# Side-chain changes in a nanobody against a HEAT repeat-containing protein

The target was a HEAT repeat-containing protein from Streptomyces.

Target sequence: MLLARISAAGTPGDPAALREALHWFGKLRRGPLAQLTHLATHPDPGVREELAWAVSRWSTPGVAELLDGLADDPHPDVREAVATVRTLSQNG

Starting nanobody, numbered sequentially rather than by an antibody scheme: QWQLVESGGGLVQAGGSLRLSCTASGNTISYSHMGWYRQTAGNEREWVAFIYGFGNTIYADSVKGRFTISRDNAKNTVYLQMNSLKPEDTAVYYCARQYGAFEPGDGVNYWGQGTPVTVSS

The two are predicted to dock like this:
């Protein structure tokens, strides 16, 4: 259910529902990164911020590259979210 | 840079109501997970209520049914409506912005200065 909603939402539609789905995926500590990477270009910066948080605790190959891209995001809250999750990972 | 300013605290009789406001400046709250916390002298801050950036709300058991958190993104403001107040609700109330949404209190990166609430019996 959650994964199908994420895969179907490759375009703007319901950012709140998508952010909620990303929130719950983030709690799983691992997940299907390949099915999430398209969200790095979602027009809603809140979706991009939630993506950074969702994958931040995963050990899945490719997370570092995704976060590198989001570290250069045009929106300051997205960049700050990436910086924060990297700091927490170092300390935690 | 984010700044959070709380208002609306004061003295109220038990059974009364107050509405706290937290106005943010420097950025929009529309993507942020926001919460209210409270602190009594000699104790750690206690989580009270939380609103996710996607709109869902959760409450501590001690306030559930009496307090309501809400947001007005156009005014960049989060509210805490406190009804049926009890003397044990006496505390300094703090607004907070949280980067992560894993748990309330996880990764709070901005705190307000606090607004004192006193509930007299």
């Amino acid at each position: 259910m959650l994964l199908a909603r994420i895969s179907a939402a490759g375009t703007p539609g319901d950012p709140a529902a998508l952010r909620e789905a990303l929130h719950w995926f983030g709690k799983l500590r691992r997940g299907p990164l390949a099915q999430l990477t398209h969200l790095a270009t979602h027009p809603d910066p809140g979706v991009r911020e939630e993506l950074a948080w969702a994958v931040s605790r995963w050990s899945t190959p490719g997370v570092a590259e995704l976060l590198d891209g989001l570290a250069d995001d045009p929106h300051p809250d997205v960049r700050e979210a990436v910086a924060t999750v990297r700091t927490l990972s170092q300390n935690g | 840079q984010w700044q959070l300013v709380e208002s609306g605290g004061g003295l109220v009789q038990a059974g009364g109501s107050l509405r706290l406001s937290c106005t943010a400046s420097g950025n929009t709250i529309s993507y942020s997970h926001m919460g209210w916390y409270r602190q009594t002298a000699g104790n750690e801050r206690e989580w009270v209520a939380f609103i996710y950036g996607f709109g869902n709300t959760i409450y501590a058991d001690s306030v559930k049914g009496r307090f309501t958190i809400s947001r007005d993104n156009a005014k960049n403001t989060v509210y805490l409506q406190m009804n049926s107040l009890k003397p044990e609700d006496t505390a300094v109330y703090y607004c907070a912005r949280q980067y992560g949404a894993f748990e309330p209190g996880d990764g709070v990166n901005y705190w307000g200065q606090g607004t004192p609430v006193t509930v007299s019996s």

All structures and binding effects described here were computed, and none was measured.

## Contacts across the three CDRs

With G53→S, F54→N and F102→Y in the binder, predicted affinity fell below that of the starting design, which remained the reference. In CDR2, the G53 backbone had hydrogen-bonded to target R19, and F54 had rested against target R19, E20 and H23. In CDR3, F102 had covered target G26, W53 and R57. The variant could not be placed reliably, and the effects of its changes could not be separated.

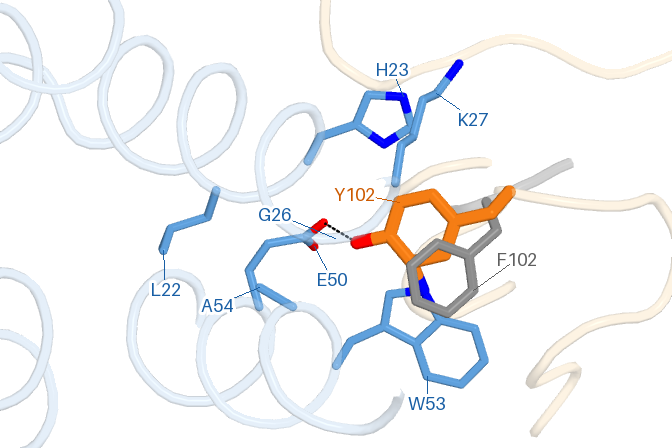
Binder F102→Y near target G26, K27 and W53, with the old side chain gray, the new one orange and target residues blue. Dashes in these pictures mark polar contacts in a single prediction; the text goes by what most predictions agree on, which may be fewer bonds.

The pair Y31→E and G53→R appeared to hurt modelled binding and was set aside. Y31, in the binder's CDR1, had lain against target R19, P45 and G46. No dependable pose emerged, but glutamate may have replaced that ring poorly, or arginine may have been repelled by target R19.

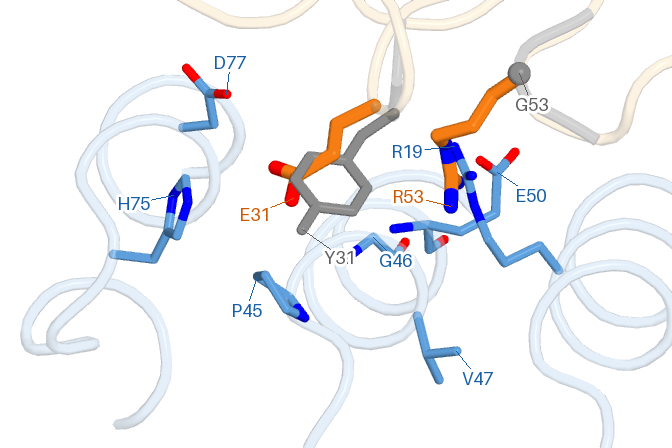
Y31→E and G53→R laid onto the reference pose, near target R19, P45 and G46.

Introducing Y99→S in CDR3 gave a stronger predicted binder, which became the reference. The tyrosine had contacted target W53, E80 and T84, whereas serine stayed against target W53 and hydrogen-bonded to both it and target E49. A hydroxyl close to the backbone presumably suited these helical residues. Contacts also shifted elsewhere, with binder Y31 packing against target A16 instead of R19.

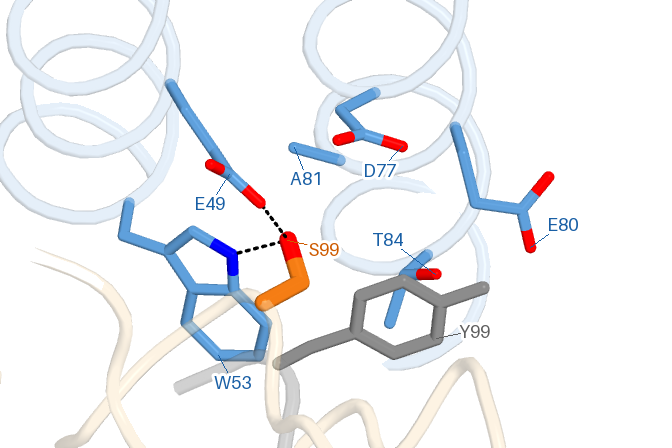
Y99→S among target E49, W53, E80 and T84.

With Y31→Q, D106→E and Y110→K, computed affinity rose, and all three changes were carried forward. Binder Q31 kept a backbone hydrogen bond to target R19 but gave up the ring's contact with target P15 and A16. In CDR3, K110 lost the tyrosine's hydrogen bond to target D77. Binder D106 had by then touched only target W53, while the longer E106 also reached target L88 and formed a salt bridge with target R57. That reach was a plausible source of the gain, although this design did not isolate it.

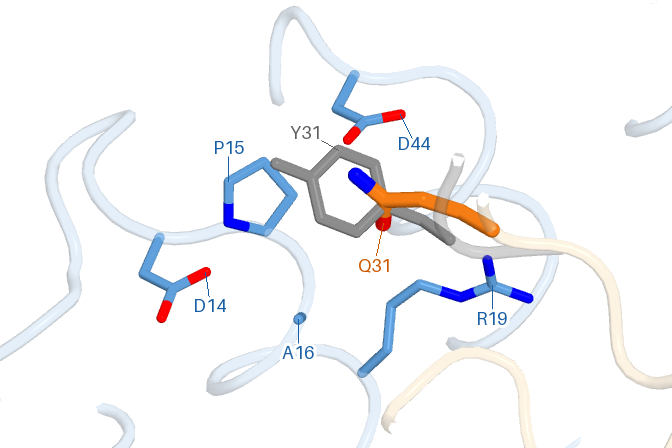
Y31→Q beside target P15, A16 and R19.

## The surface around target R19 and G46

On its own, G53→S appeared to help predicted binding and entered the reference. The binder's glycine no longer had a stable partner, whereas serine lay against target R19 and hydrogen-bonded to it through both backbone and side chain. A small polar residue thus seemed well matched to the arginine. Meanwhile, binder Q31 moved from target R19 to G46, and binder E106 lost its salt bridge.

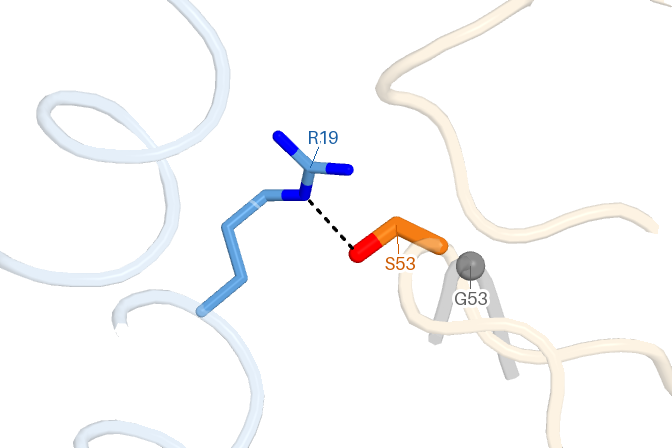
G53→S beside target R19.

Swapping in Q31→M and G100→N left a much weaker binder in the model. Binder M31 added target P45 to the existing G46 contact, and N100 in CDR3 pressed against target W53, which glycine had only grazed. However, binder S99 lost its hydrogen bond to target E49, and binder S53 and E106 lost packing. The added bulk may have displaced useful neighbours, and neither change was kept.

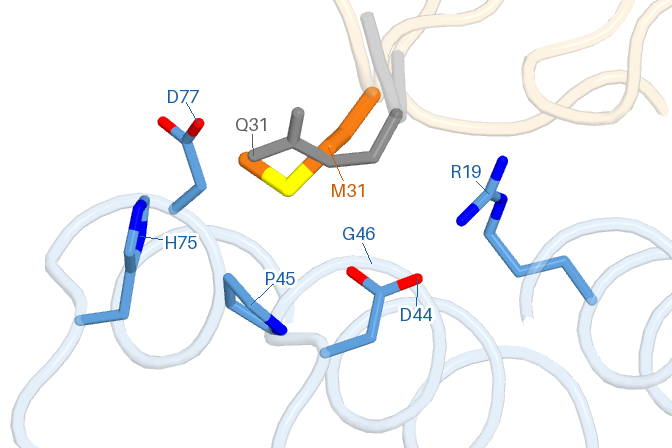
Q31→M near target R19, P45 and G46.

## The target helices facing CDR2 and CDR3

With E106→D and N109→D in CDR3, predicted affinity dropped sharply. Binder E106 had lain across target W53 and L88, and binder N109 against target E80. No trustworthy pose was obtained, so shorter reach at 106 and charge repulsion between D109 and target E80 remained only possible explanations.

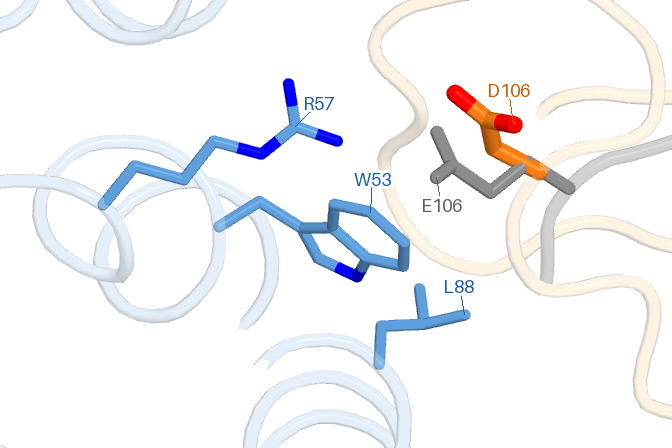
E106→D near target W53, R57 and L88.

Taken alone, F54→N appeared to damage modelled binding severely. The binder's phenylalanine had spanned target A16, R19, E20 and H23 along one helix face, which a small polar amide probably could not cover. The variant had no reliable placement. This change may also have contributed to the first design's decline.

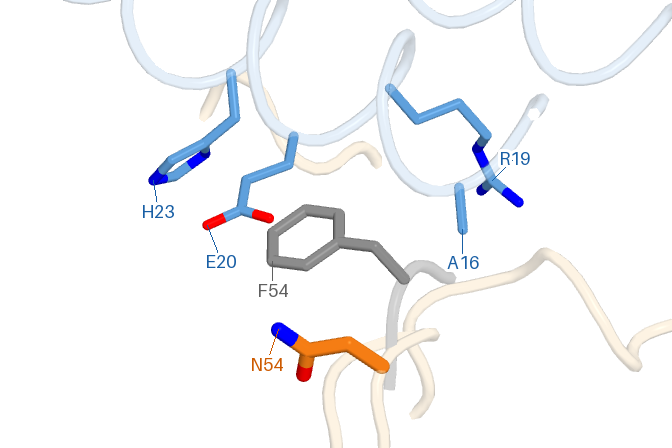
F54→N beside target A16, R19, E20 and H23.

Introducing R97→K in CDR3 produced a far weaker predicted binder. Arginine had formed salt bridges with target E49 and D77, but lysine retained only the bridge to E49, and binder E106 lost its packing against target W53 and L88. Positive charge alone seemed insufficient, probably because the broad guanidinium group was needed to span both carboxylates.

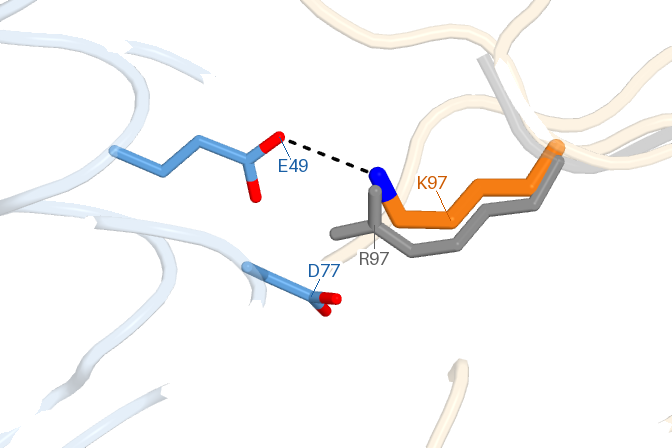
R97→K near target E49 and D77.

When F54→N was combined with N109→L, computed affinity fell far below the reference. The changes removed the binder's ring from the target A16–H23 helix face and put a nonpolar residue where asparagine had met target E80. No credible pose resulted. Since F54→N had been so costly alone, little could be inferred about leucine.

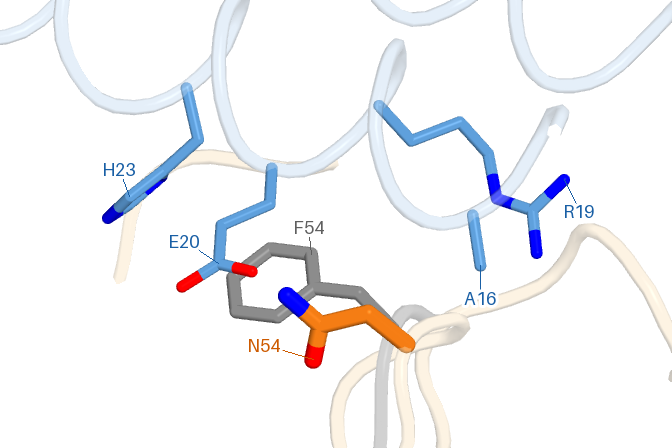
F54→N laid onto the reference pose, beside target A16, R19, E20 and H23.

The CDR3 change A101→T seemed to impair predicted binding. Alanine had only brushed target H23, whereas threonine packed against and hydrogen-bonded to target H23 and E50. These added contacts did not explain the decline, and alanine was retained.

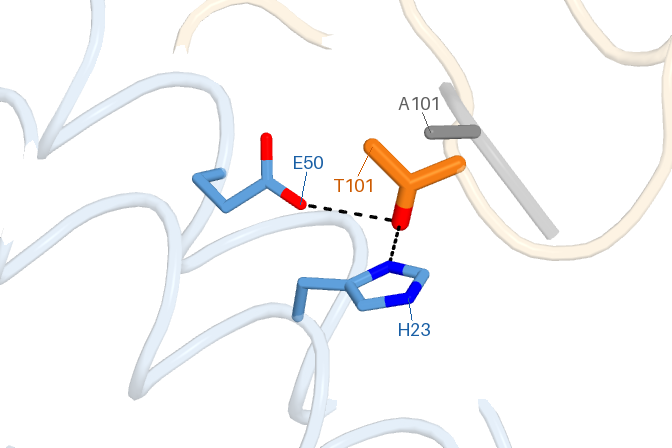
A101→T beside target H23 and E50.

Swapping in S99→H and F102→D left an about equally good binder in the model, and the reference stood. Binder H99 kept the hydrogen bond to target E49, lost that to W53, and packed more widely, reaching target D77, E80 and A81. Binder D102 exchanged broad aromatic contact for a hydrogen bond to target W53 and a salt bridge with target R57. Both changes may have been tolerated, or one may have offset the other.

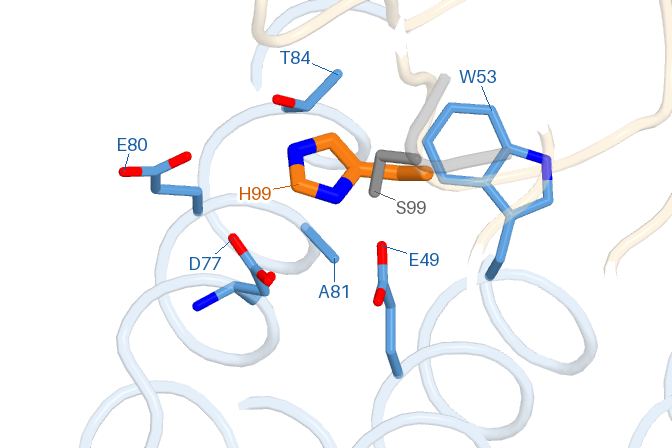
S99→H among target E49, W53, D77, E80 and A81.

## CDR1 and the region around target D77

With N27→R and Q31→Y, predicted affinity increased, and this design became the reference. Binder N27 had hydrogen-bonded to target D77, while arginine formed a salt bridge with it and also lay against target P76. Binder Q31 had touched only target G46, whereas the restored tyrosine covered target R19, P45 and G46 and hydrogen-bonded to target H75 and D77. The salt bridge from binder E106 to target R57 also returned. Either change could have supplied the gain.

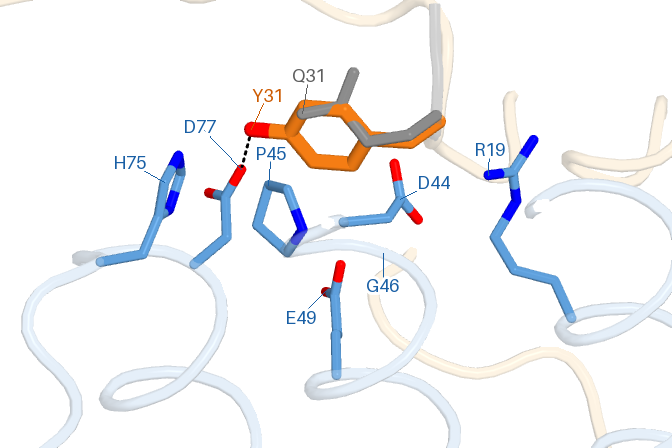
Q31→Y among target R19, P45, G46, H75 and D77.

In isolation, Y31→L appeared to hurt computed binding greatly. Leucine still met target P45 and G46 but lost target R19 and could not hydrogen-bond to target H75 or D77. Binder S53, S99 and E106 also lost contacts. Tyrosine's ring and hydroxyl therefore seemed important in this arrangement, although the earlier, differently seated tyrosine had been replaced within an improved design.

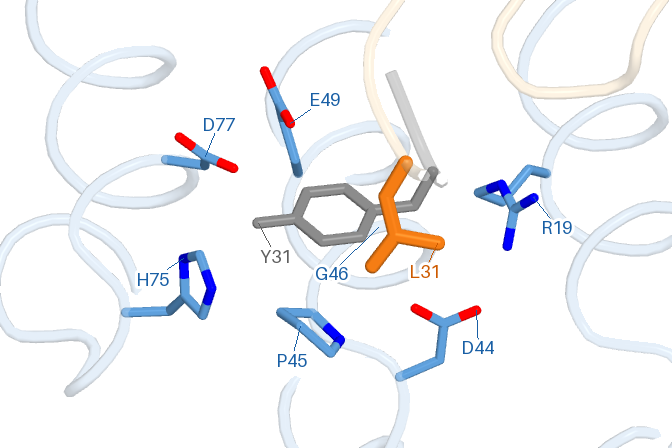
Y31→L near target P45, G46, H75 and D77.

## CDR2 and the flanks of CDR3

Introducing S53→K, G100→N and G107→S gave a much weaker predicted binder. Binder S53 had hydrogen-bonded to target R19, while both glycines had skimmed target W53. The variant could not be positioned with confidence. Lysine may have been repelled by target R19, or replacing the glycines may have strained CDR3.

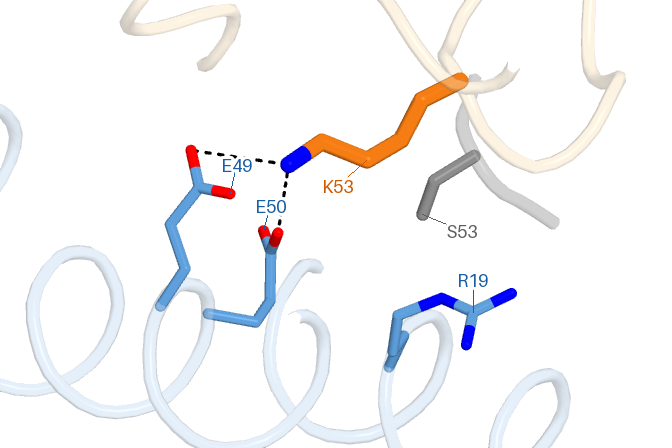
S53→K near target R19, E49 and E50.

With F54→H, R97→N and N109→H, expected affinity decreased steeply, and the reference was kept. The binder gave up the phenylalanine on the target A16–H23 helix face, the arginine linking target E49 and D77, and the asparagine then hydrogen-bonded to target E80. No reliable pose showed the new contacts, but the earlier single changes suggested positions 54 and 97 as likely causes.

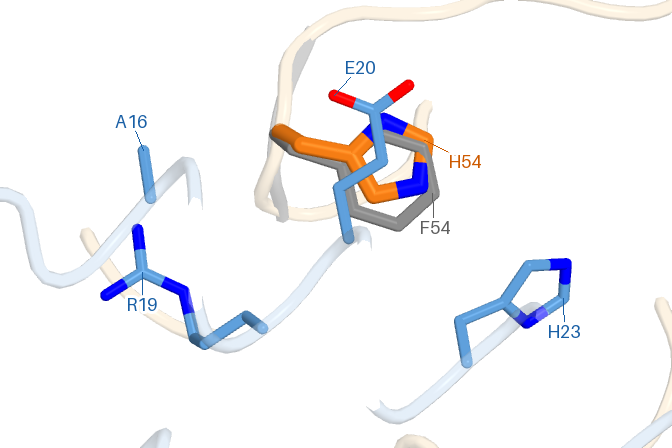
F54→H laid onto the reference pose, beside target A16, R19, E20 and H23.

## The interface as a whole

The best design overall carried N27→R, G53→S, Y99→S, D106→E and Y110→K, with tyrosine again at position 31. Its predicted binding was far better than that of the starting design, and its interface was modelled with confidence.

Best design: QWQLVESGGGLVQAGGSLRLSCTASGRTISYSHMGWYRQTAGNEREWVAFIYSFGNTIYADSVKGRFTISRDNAKNTVYLQMNSLKPEDTAVYYCARQSGAFEPGEGVNKWGQGTPVTVSS

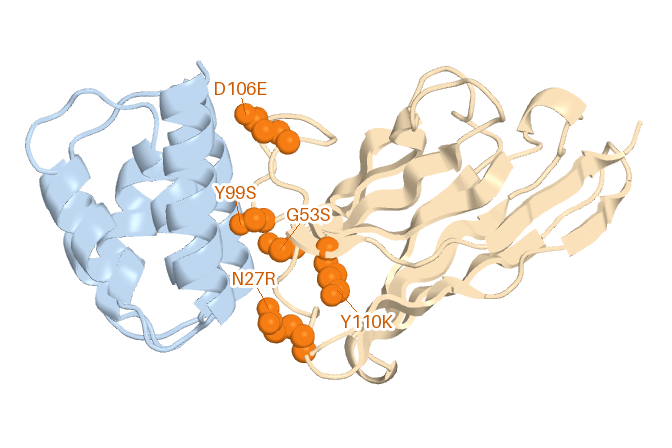
The whole final complex, with the target pale blue, the binder pale orange and side chains differing from the start as orange spheres.

The predictions favored aromatic residues at two binder positions: phenylalanine at 54 to cover the target A16–H23 helix face, and tyrosine at 31 to lie over target P45 and G46 while reaching H75 and D77. They also favored arginine at binder position 97 to bridge target E49 and D77, and small hydrogen-bonding serines at 53, facing target R19, and at 99, facing target E49 and W53. Binder R27 and E106 offered complementary charges to target D77 and R57, respectively, although their support came only from combined changes. Binder F102 packed broadly but could be replaced by aspartate alongside S99→H.

The changes most clearly disfavored in the binder were asparagine at 54, lysine at 97, leucine at 31 and, less severely, threonine at 101. Combined changes also argued, less directly, against a positive charge at 53 and asparagine at 100. Added contacts did not by themselves ensure better predicted binding.